A nanobody against a phage head-tail adapter protein

A single lysine supplies the only positively charged side chain in this binding site, among strands, loops and a short stretch of helix. The site belongs to a phage head-tail adapter protein from Bacillaceae, and the sequence may cover just one domain.

Target: MRLPSEQVIQLVNKALRETFNDGILIYGQNKTKLSNTKKQIGKEFTQEGTLAFSELSAREQDYSFVDAMSRTLDLKLKTMYPPVLKGKLSNDYTVRIDNVEYNTVKIDRDPNNPYLYWYLQRVGVVNE

Starting nanobody: EVQLVESGGGLVQAGGSLRLSCVASGIIDPNGAMAWYRQPPGNERDWVATIYRGRTYYADSVKGRFTVSRDNAKNTLYLQMNSLEPEDTATYYCWDQGQQIWGQGTLVTVSS

The predicted pose of the binder on its target:
Amino acid sequence: MRLPSEQVIQLVNKALRETFNDGILIYGQNKTKLSNTKKQIGKEFTQEGTLAFSELSAREQDYSFVDAMSRTLDLKLKTMYPPVLKGKLSNDYTVRIDNVEYNTVKIDRDPNNPYLYWYLQRVGVVNE
Amino acid sequence: EVQLVESGGGLVQAGGSLRLSCVASGIIDPNGAMAWYRQPPGNERDWVATIYRGRTYYADSVKGRFTVSRDNAKNTLYLQMNSLEPEDTATYYCWDQGQQIWGQGTLVTVSS
Repeated sequence: MRLPSEQVIQLVNKALRETFNDGILIYGQNKTKLSNTKKQIGKEFTQEGTLAFSELSAREQDYSFVDAMSRTLDLKLKTMYPPVLKGKLSNDYTVRIDNVEYNTVKIDRDPNNPYLYWYLQRVGVVNE
Repeated sequence: EVQLVESGGGLVQAGGSLRLSCVASGIIDPNGAMAWYRQPPGNERDWVATIYRGRTYYADSVKGRFTVSRDNAKNTLYLQMNSLEPEDTATYYCWDQGQQIWGQGTLVTVSS
């Protein structure tokens, strides 16, 4: 019979990962601001929602996929898949975590669980 | 089974205030994300506000007018709505990310 404390520690660690305790992301869309002459003069971020996340370690195949697209993989995150996104999921979301902005390289759905996997490339710090 | 029950909706004149409550009837992770959404008549459900570990996030349309808060001792999520506008008319829903559950909603009608 294994020690109860070891089994409890394993269950607690799993529960913490499943509760998405590593942070929260804001997802939304950037719209390019244009002048009357159609020159770019900035961007405007429209927040569409938030999702708490667990940060994941990327696998070798994740890096290979992103590298083949001539992009970088800076974060891999897991979130719940909220029903409000069903049928609306897009790979062109902009993501903000604290004051750092990321572009979405891809979002994968877990085939068996209500999770999303976010593959993000860092854009930079957001200045107000 | 965990259930979320919203209350506090009603008819209010523009410029008025309401406070919505969402009581959970079960175990909710006190450190998990909870949010308010709203569904205007004939429209899709839109994000309003989120609270996560004491940090708050708001849709641009409600910033400065709405305040989300949470009382873990009462297992209750709140939405204080000030300076209400007719465009705030909607059914308001409470959402818990960890359990992936919605409340049944509470109707807010803002008349001009």

All structures and binding outcomes here come from a model, and none was measured. Numbering runs sequentially along each chain, without an antibody scheme.

That lysine, target K88, forms a salt bridge with binder E44. The binder's CDR2 loop lies across target G23, I24, I26 and T50, while CDR3 reaches target L51, A52 and M80. Each design mutates the working design, the best so far, and is compared with it.

What happens with A33F+R53T? Binder A33 in CDR1 grazes target I24 and A52, and R53 in CDR2 grazes target N21.

Prediction: a large loss. The model cannot place the binder reliably. Phenylalanine may be too bulky for the alanine's space, but the two mutations cannot be separated.

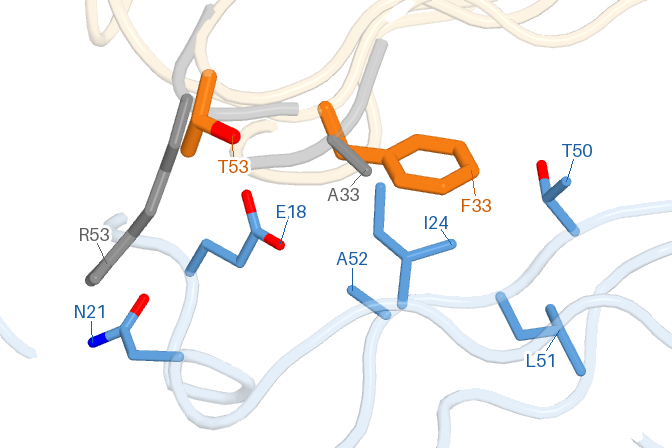
A33F+R53T near target N21, I24 and A52, with old side chains gray, new ones orange and target residues blue. In every panel, a dashed line is a polar contact in that particular model; the text goes by what most predictions agree on, which may be fewer bonds.

What does Y52V do? This CDR2 tyrosine rests against target G23, I24 and A52 and hydrogen-bonds to the backbone of target F20.

Prediction: the design ranks far lower, with no dependable pose. Valine is hydrophobic but short, and probably cannot cover the surface that the ring spans.

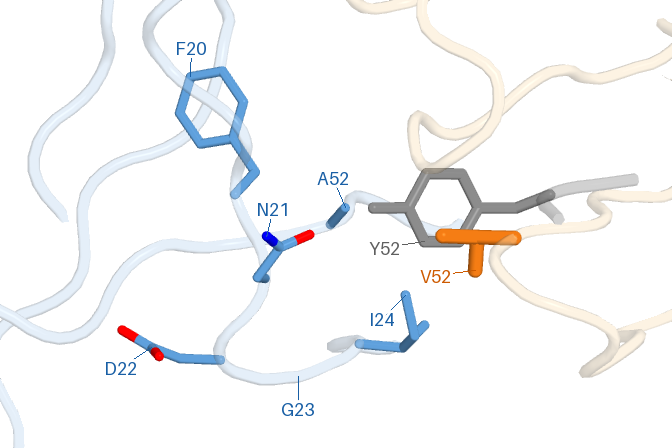
Y52V with target F20, G23, I24 and A52.

How does Y57N+Q100L fare? Y57 in CDR2 covers target I24, I26 and T50. Q100 in CDR3 touches target M80 and hydrogen-bonds to the backbone of target Y81.

Prediction: this is a poorer predicted binder. N57 keeps target I26 and T50 but loses I24. L100 keeps target M80 and reaches P114, but cannot make the side-chain hydrogen bond. Either lost contact could contribute.

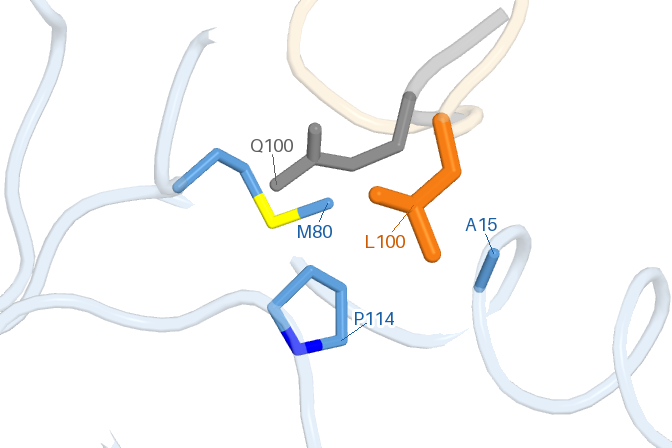
Q100L with target M80 and P114, the old binder laid onto the new pose.

What about A33M+R53G? The old residues make only light contact, A33 with target I24 and A52, and R53 with target N21.

Prediction: a loss. M33 meets target I24, T50, L51 and A52, while G53 has no lasting partner. Elsewhere, binder W47 loses target E48 and binder Q97 loses target L51. Methionine may gain contacts by crowding its neighbors, though the glycine could also be responsible.

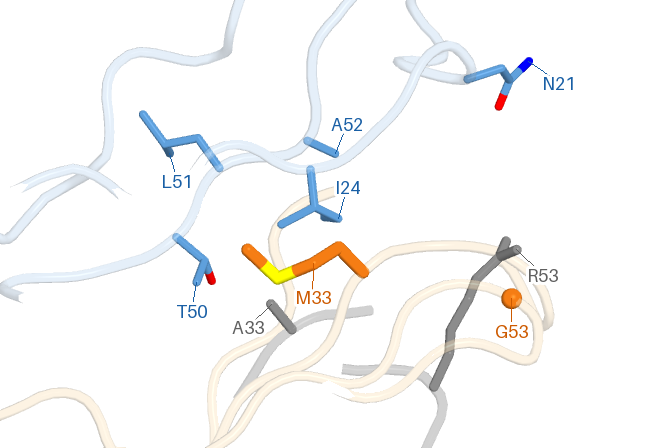
A33M+R53G with target N21, I24, T50, L51 and A52.

What follows from Q99L+Q100V in CDR3? Q99 has no regular partner, and Q100 holds target M80 and the Y81 backbone.

Prediction: a gain, and this becomes the working design. L99 also makes no consistent contact, and V100 trades the glutamine's partners for target P114. Valine against proline is a reasonable nonpolar pairing, but the contacts do not clearly explain the gain or say which mutation brings it.

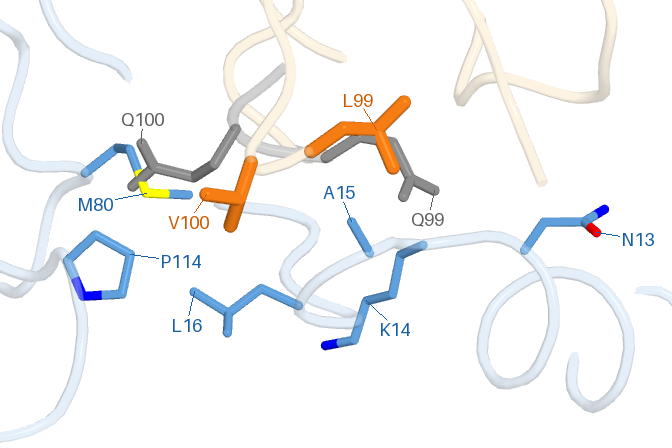
Q99L+Q100V near target A15, M80 and P114, the old binder laid onto the new pose.

What is the effect of G98P? This CDR3 glycine brushes target E18 and M80.

Prediction: by the model, the design is less likely to bind. P98 retains only a light touch on target M80. Proline restricts the backbone and removes its amide hydrogen, which may disturb the loop's shape.

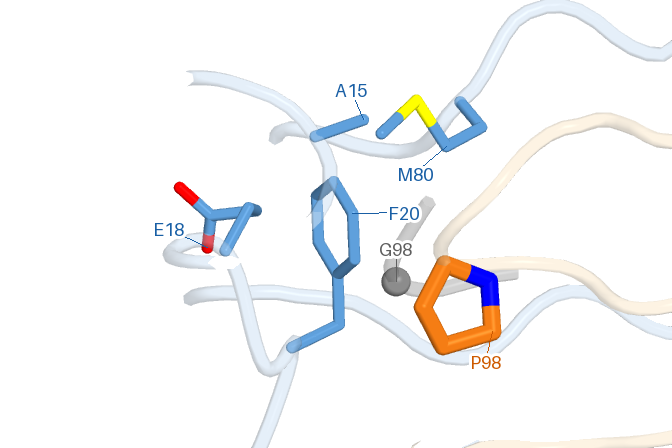
G98P with target E18, F20 and M80.

Where does Y58E+Q97L+G98P rank? Y58 in CDR2 skims target Q47, and G98 skims target E18 and M80. Q97 in CDR3 lies against target F20, L51, A52 and M80 and hydrogen-bonds to the A52 backbone.

Prediction: far lower, and the model settles on no clear arrangement. Proline is already unfavorable alone. Leucine's inability to make the hydrogen bond may add to the cost, as may the new charge at 58.

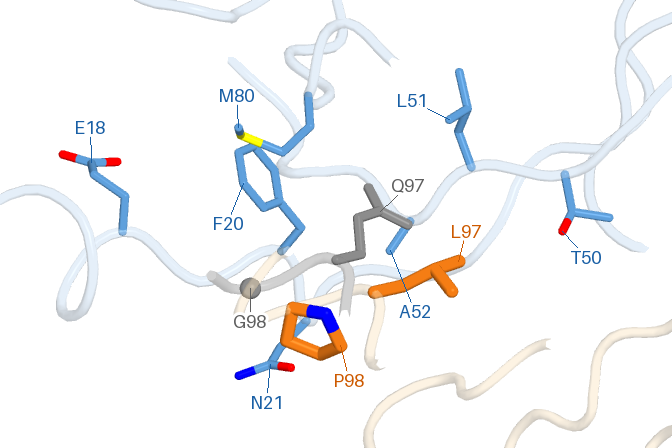
Q97L+G98P with target E18, F20, L51, A52 and M80.

What comes of R55S+Y58W+G98S? R55 in CDR2 forms a salt bridge with target D98. Y58 lightly touches target Q47, and G98 target E18 and M80.

Prediction: little change, so the working design stays. S55 gives up the salt bridge, W58 still only grazes target Q47, and S98 hydrogen-bonds to the target E18 backbone. The bridge may matter little, or the new bond may offset its loss.

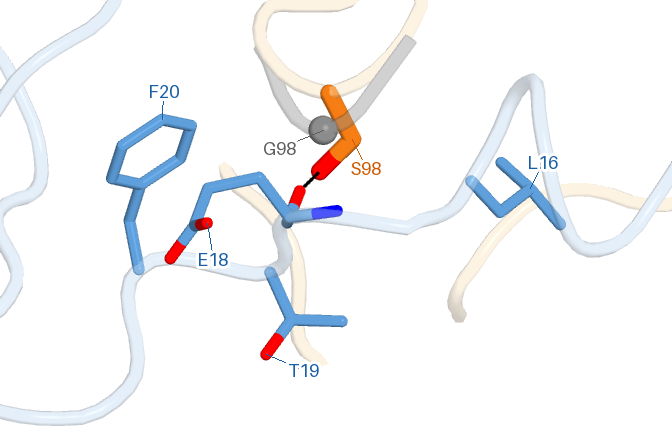
G98S beside target L16, E18, T19 and F20.

How does Y52F compare? In the working design, the tyrosine sits against target G23, I24 and A52.

Prediction: it ranks about level and is not carried forward. F52 keeps the same partners, and hydrogen bonds appear from binder R53 to the target N21 backbone and from the binder Y58 backbone to target Q47. Set beside valine, this suggests that the ring matters and the hydroxyl is dispensable.

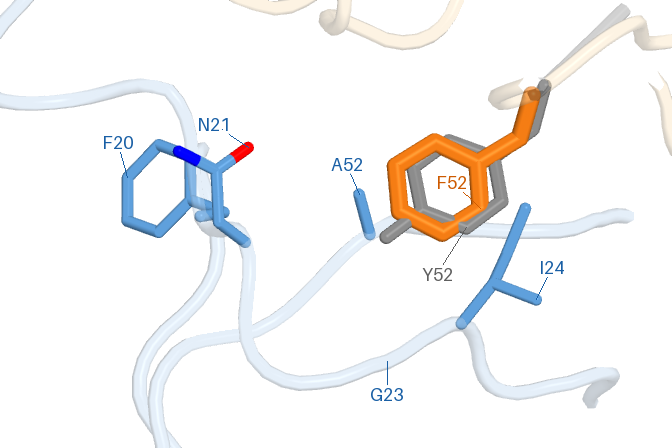
Y52F with target N21, G23, I24 and A52.

And Y52R, at the same spot against target G23, I24 and A52?

Prediction: a much poorer predicted binder, whose position on the target is uncertain. Arginine has length, but a flexible, charged side chain probably suits this nonpolar patch less well than a flat ring.

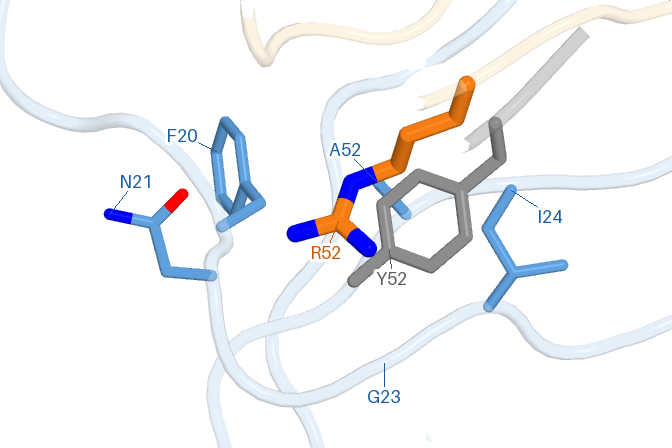
Y52R with target F20, G23, I24 and A52.

What does Q97E change? The glutamine contacts target F20, L51, A52 and M80, with a hydrogen bond to the A52 backbone.

Prediction: the design ranks higher and becomes the working design. E97 keeps target L51, M80 and the hydrogen bond, and the pose shifts. Binder W95 and V100 gain target P83, while W95 loses target L51 and binder Y57 loses target I26 and T50. Glutamate has glutamine's reach and may accept a backbone hydrogen bond more strongly, though the shift makes the cause uncertain.

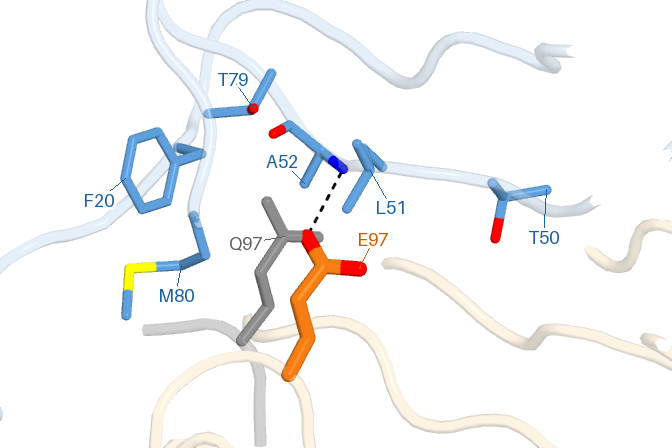
Q97E with target F20, L51, A52 and M80.

What happens with Y52H+R53Y+E97D? In the current pose, Y52 covers target G23, I24 and A52 and bonds to the F20 backbone. R53 hydrogen-bonds to target N21. E97 touches target L51 and M80 and bonds to the A52 backbone.

Prediction: a large loss. H52 keeps only target G23 and I24, and Y53 leans on N21 without a hydrogen bond. D97 keeps its bond but loses target L51 and M80, although binder V100 picks up M80. The smaller residues at 52 and 97 plausibly leave gaps, but no mutation can be singled out.

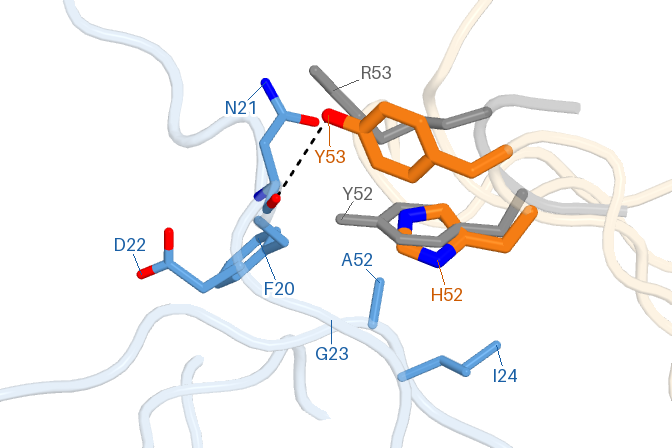
Y52H+R53Y with target F20, N21, G23, I24 and A52.

How does Y57V fare? The tyrosine now rests only on target I24.

Prediction: the model rates it less likely to bind. V57 loses target I24 and merely brushes I26 and T50, and binder W47 loses target E48. Like asparagine earlier, valine seems too short to reach I24.

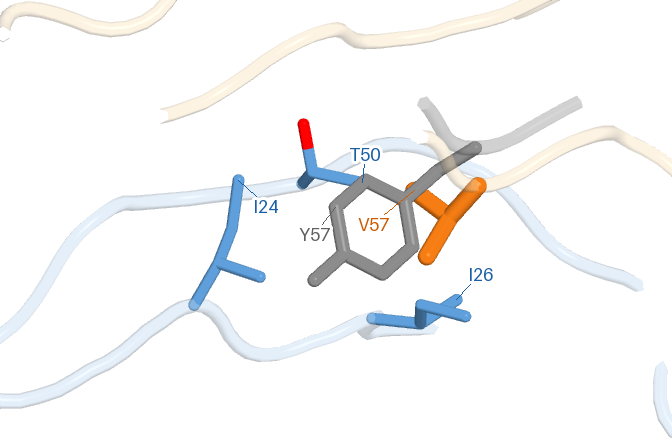
Y57V with target I24, I26 and T50.

What about R55V+A59T+V100I? R55 has no steady partner in this pose, A59 in CDR2 skims target Q47, and V100 sits against target P83.

Prediction: the design ranks far lower and yields no trustworthy pose. These modest starting contacts do not explain so large a drop, and the responsible mutation is unknown.

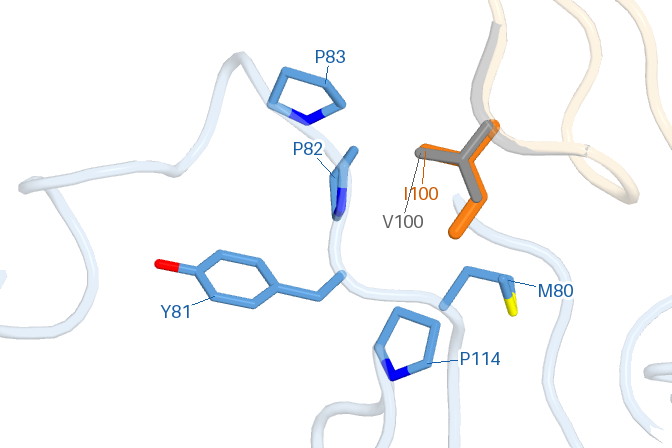
V100I near target M80, P83 and P114, the variant laid onto the earlier design's pose.

Where does R53K+Y57F+V100Q rank? R53 hydrogen-bonds to target N21, Y57 touches target I24, and V100 touches target P83.

Prediction: it is a better predicted binder and becomes the working design. K53 lies against target N21 and bonds to its backbone. F57 spans target I24, I26 and T50, and the restored Q100 returns to target M80, while binder W95 loses target P82. A nonpolar ring suits the two isoleucines, but the credit belongs to the set.

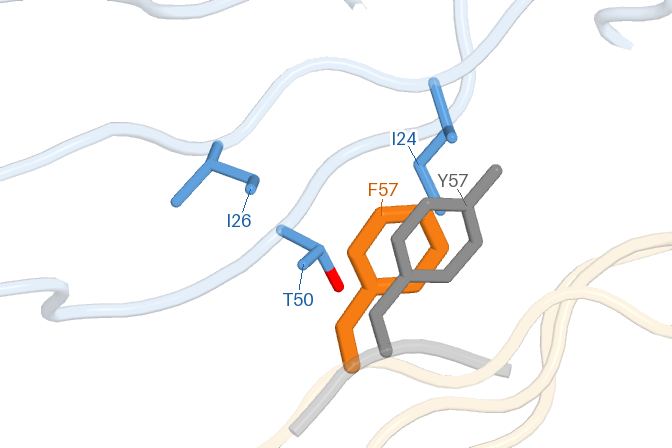
Y57F with target I24, I26 and T50.

What does A33G+Y58R+L99I do? A33 grazes target I24 and A52, Y58 grazes target Q47, and L99 has no regular partner.

Prediction: a large loss. G33 and I99 make no lasting contact, R58 still skims target Q47, and binder E97 adds contact with target A52. These small changes leave the drop unexplained, though effects on the binder's own loops are possible.

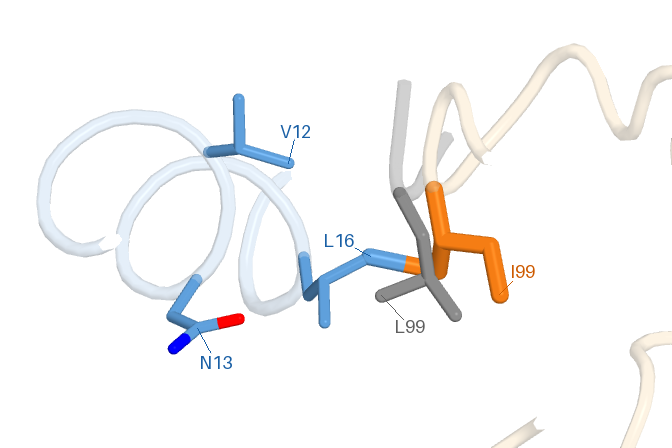
L99I near target V12, N13 and L16.

The best design overall carries R53K+Y57F+Q97E+Q99L, with position 100 back at glutamine. It ranks far higher than the start, and its interface is modelled with confidence.

Final nanobody: EVQLVESGGGLVQAGGSLRLSCVASGIIDPNGAMAWYRQPPGNERDWVATIYKGRTFYADSVKGRFTVSRDNAKNTLYLQMNSLEPEDTATYYCWDEGLQIWGQGTLVTVSS

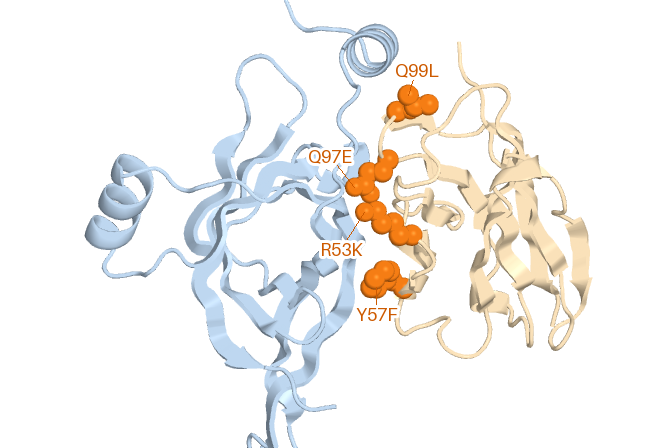
The whole final complex, with the target pale blue, the binder pale orange and side chains that differ from the start as orange spheres.

So what does this target want? The predictions favor a six-membered aromatic ring at binder 52, tyrosine or phenylalanine, over target G23, I24 and A52, and another at 57 across target I24, I26 and T50. At 97 they favor glutamate, long enough to touch target L51 while bonding to the A52 backbone. Lysine at 53 by target N21, leucine at 99 and glutamine at 100 by target M80 are supported only in combination.

Unmutated binder residues complete the modelled interface, so their importance is untested. W47 lies along target Q47 to T50, W95 meets target P83, and Y37 and W102 meet target V84. Binder T50 and D60 hydrogen-bond to target T50 and Q47 respectively, and E44 pairs with target K88. The salt bridge from binder R55 to target D98 comes and goes and may be optional.

The predictions argue against valine or arginine at 52, valine at 57 and proline at 98. They also suggest keeping alanine at 33, since every design that replaces it ranks lower, though always alongside other mutations.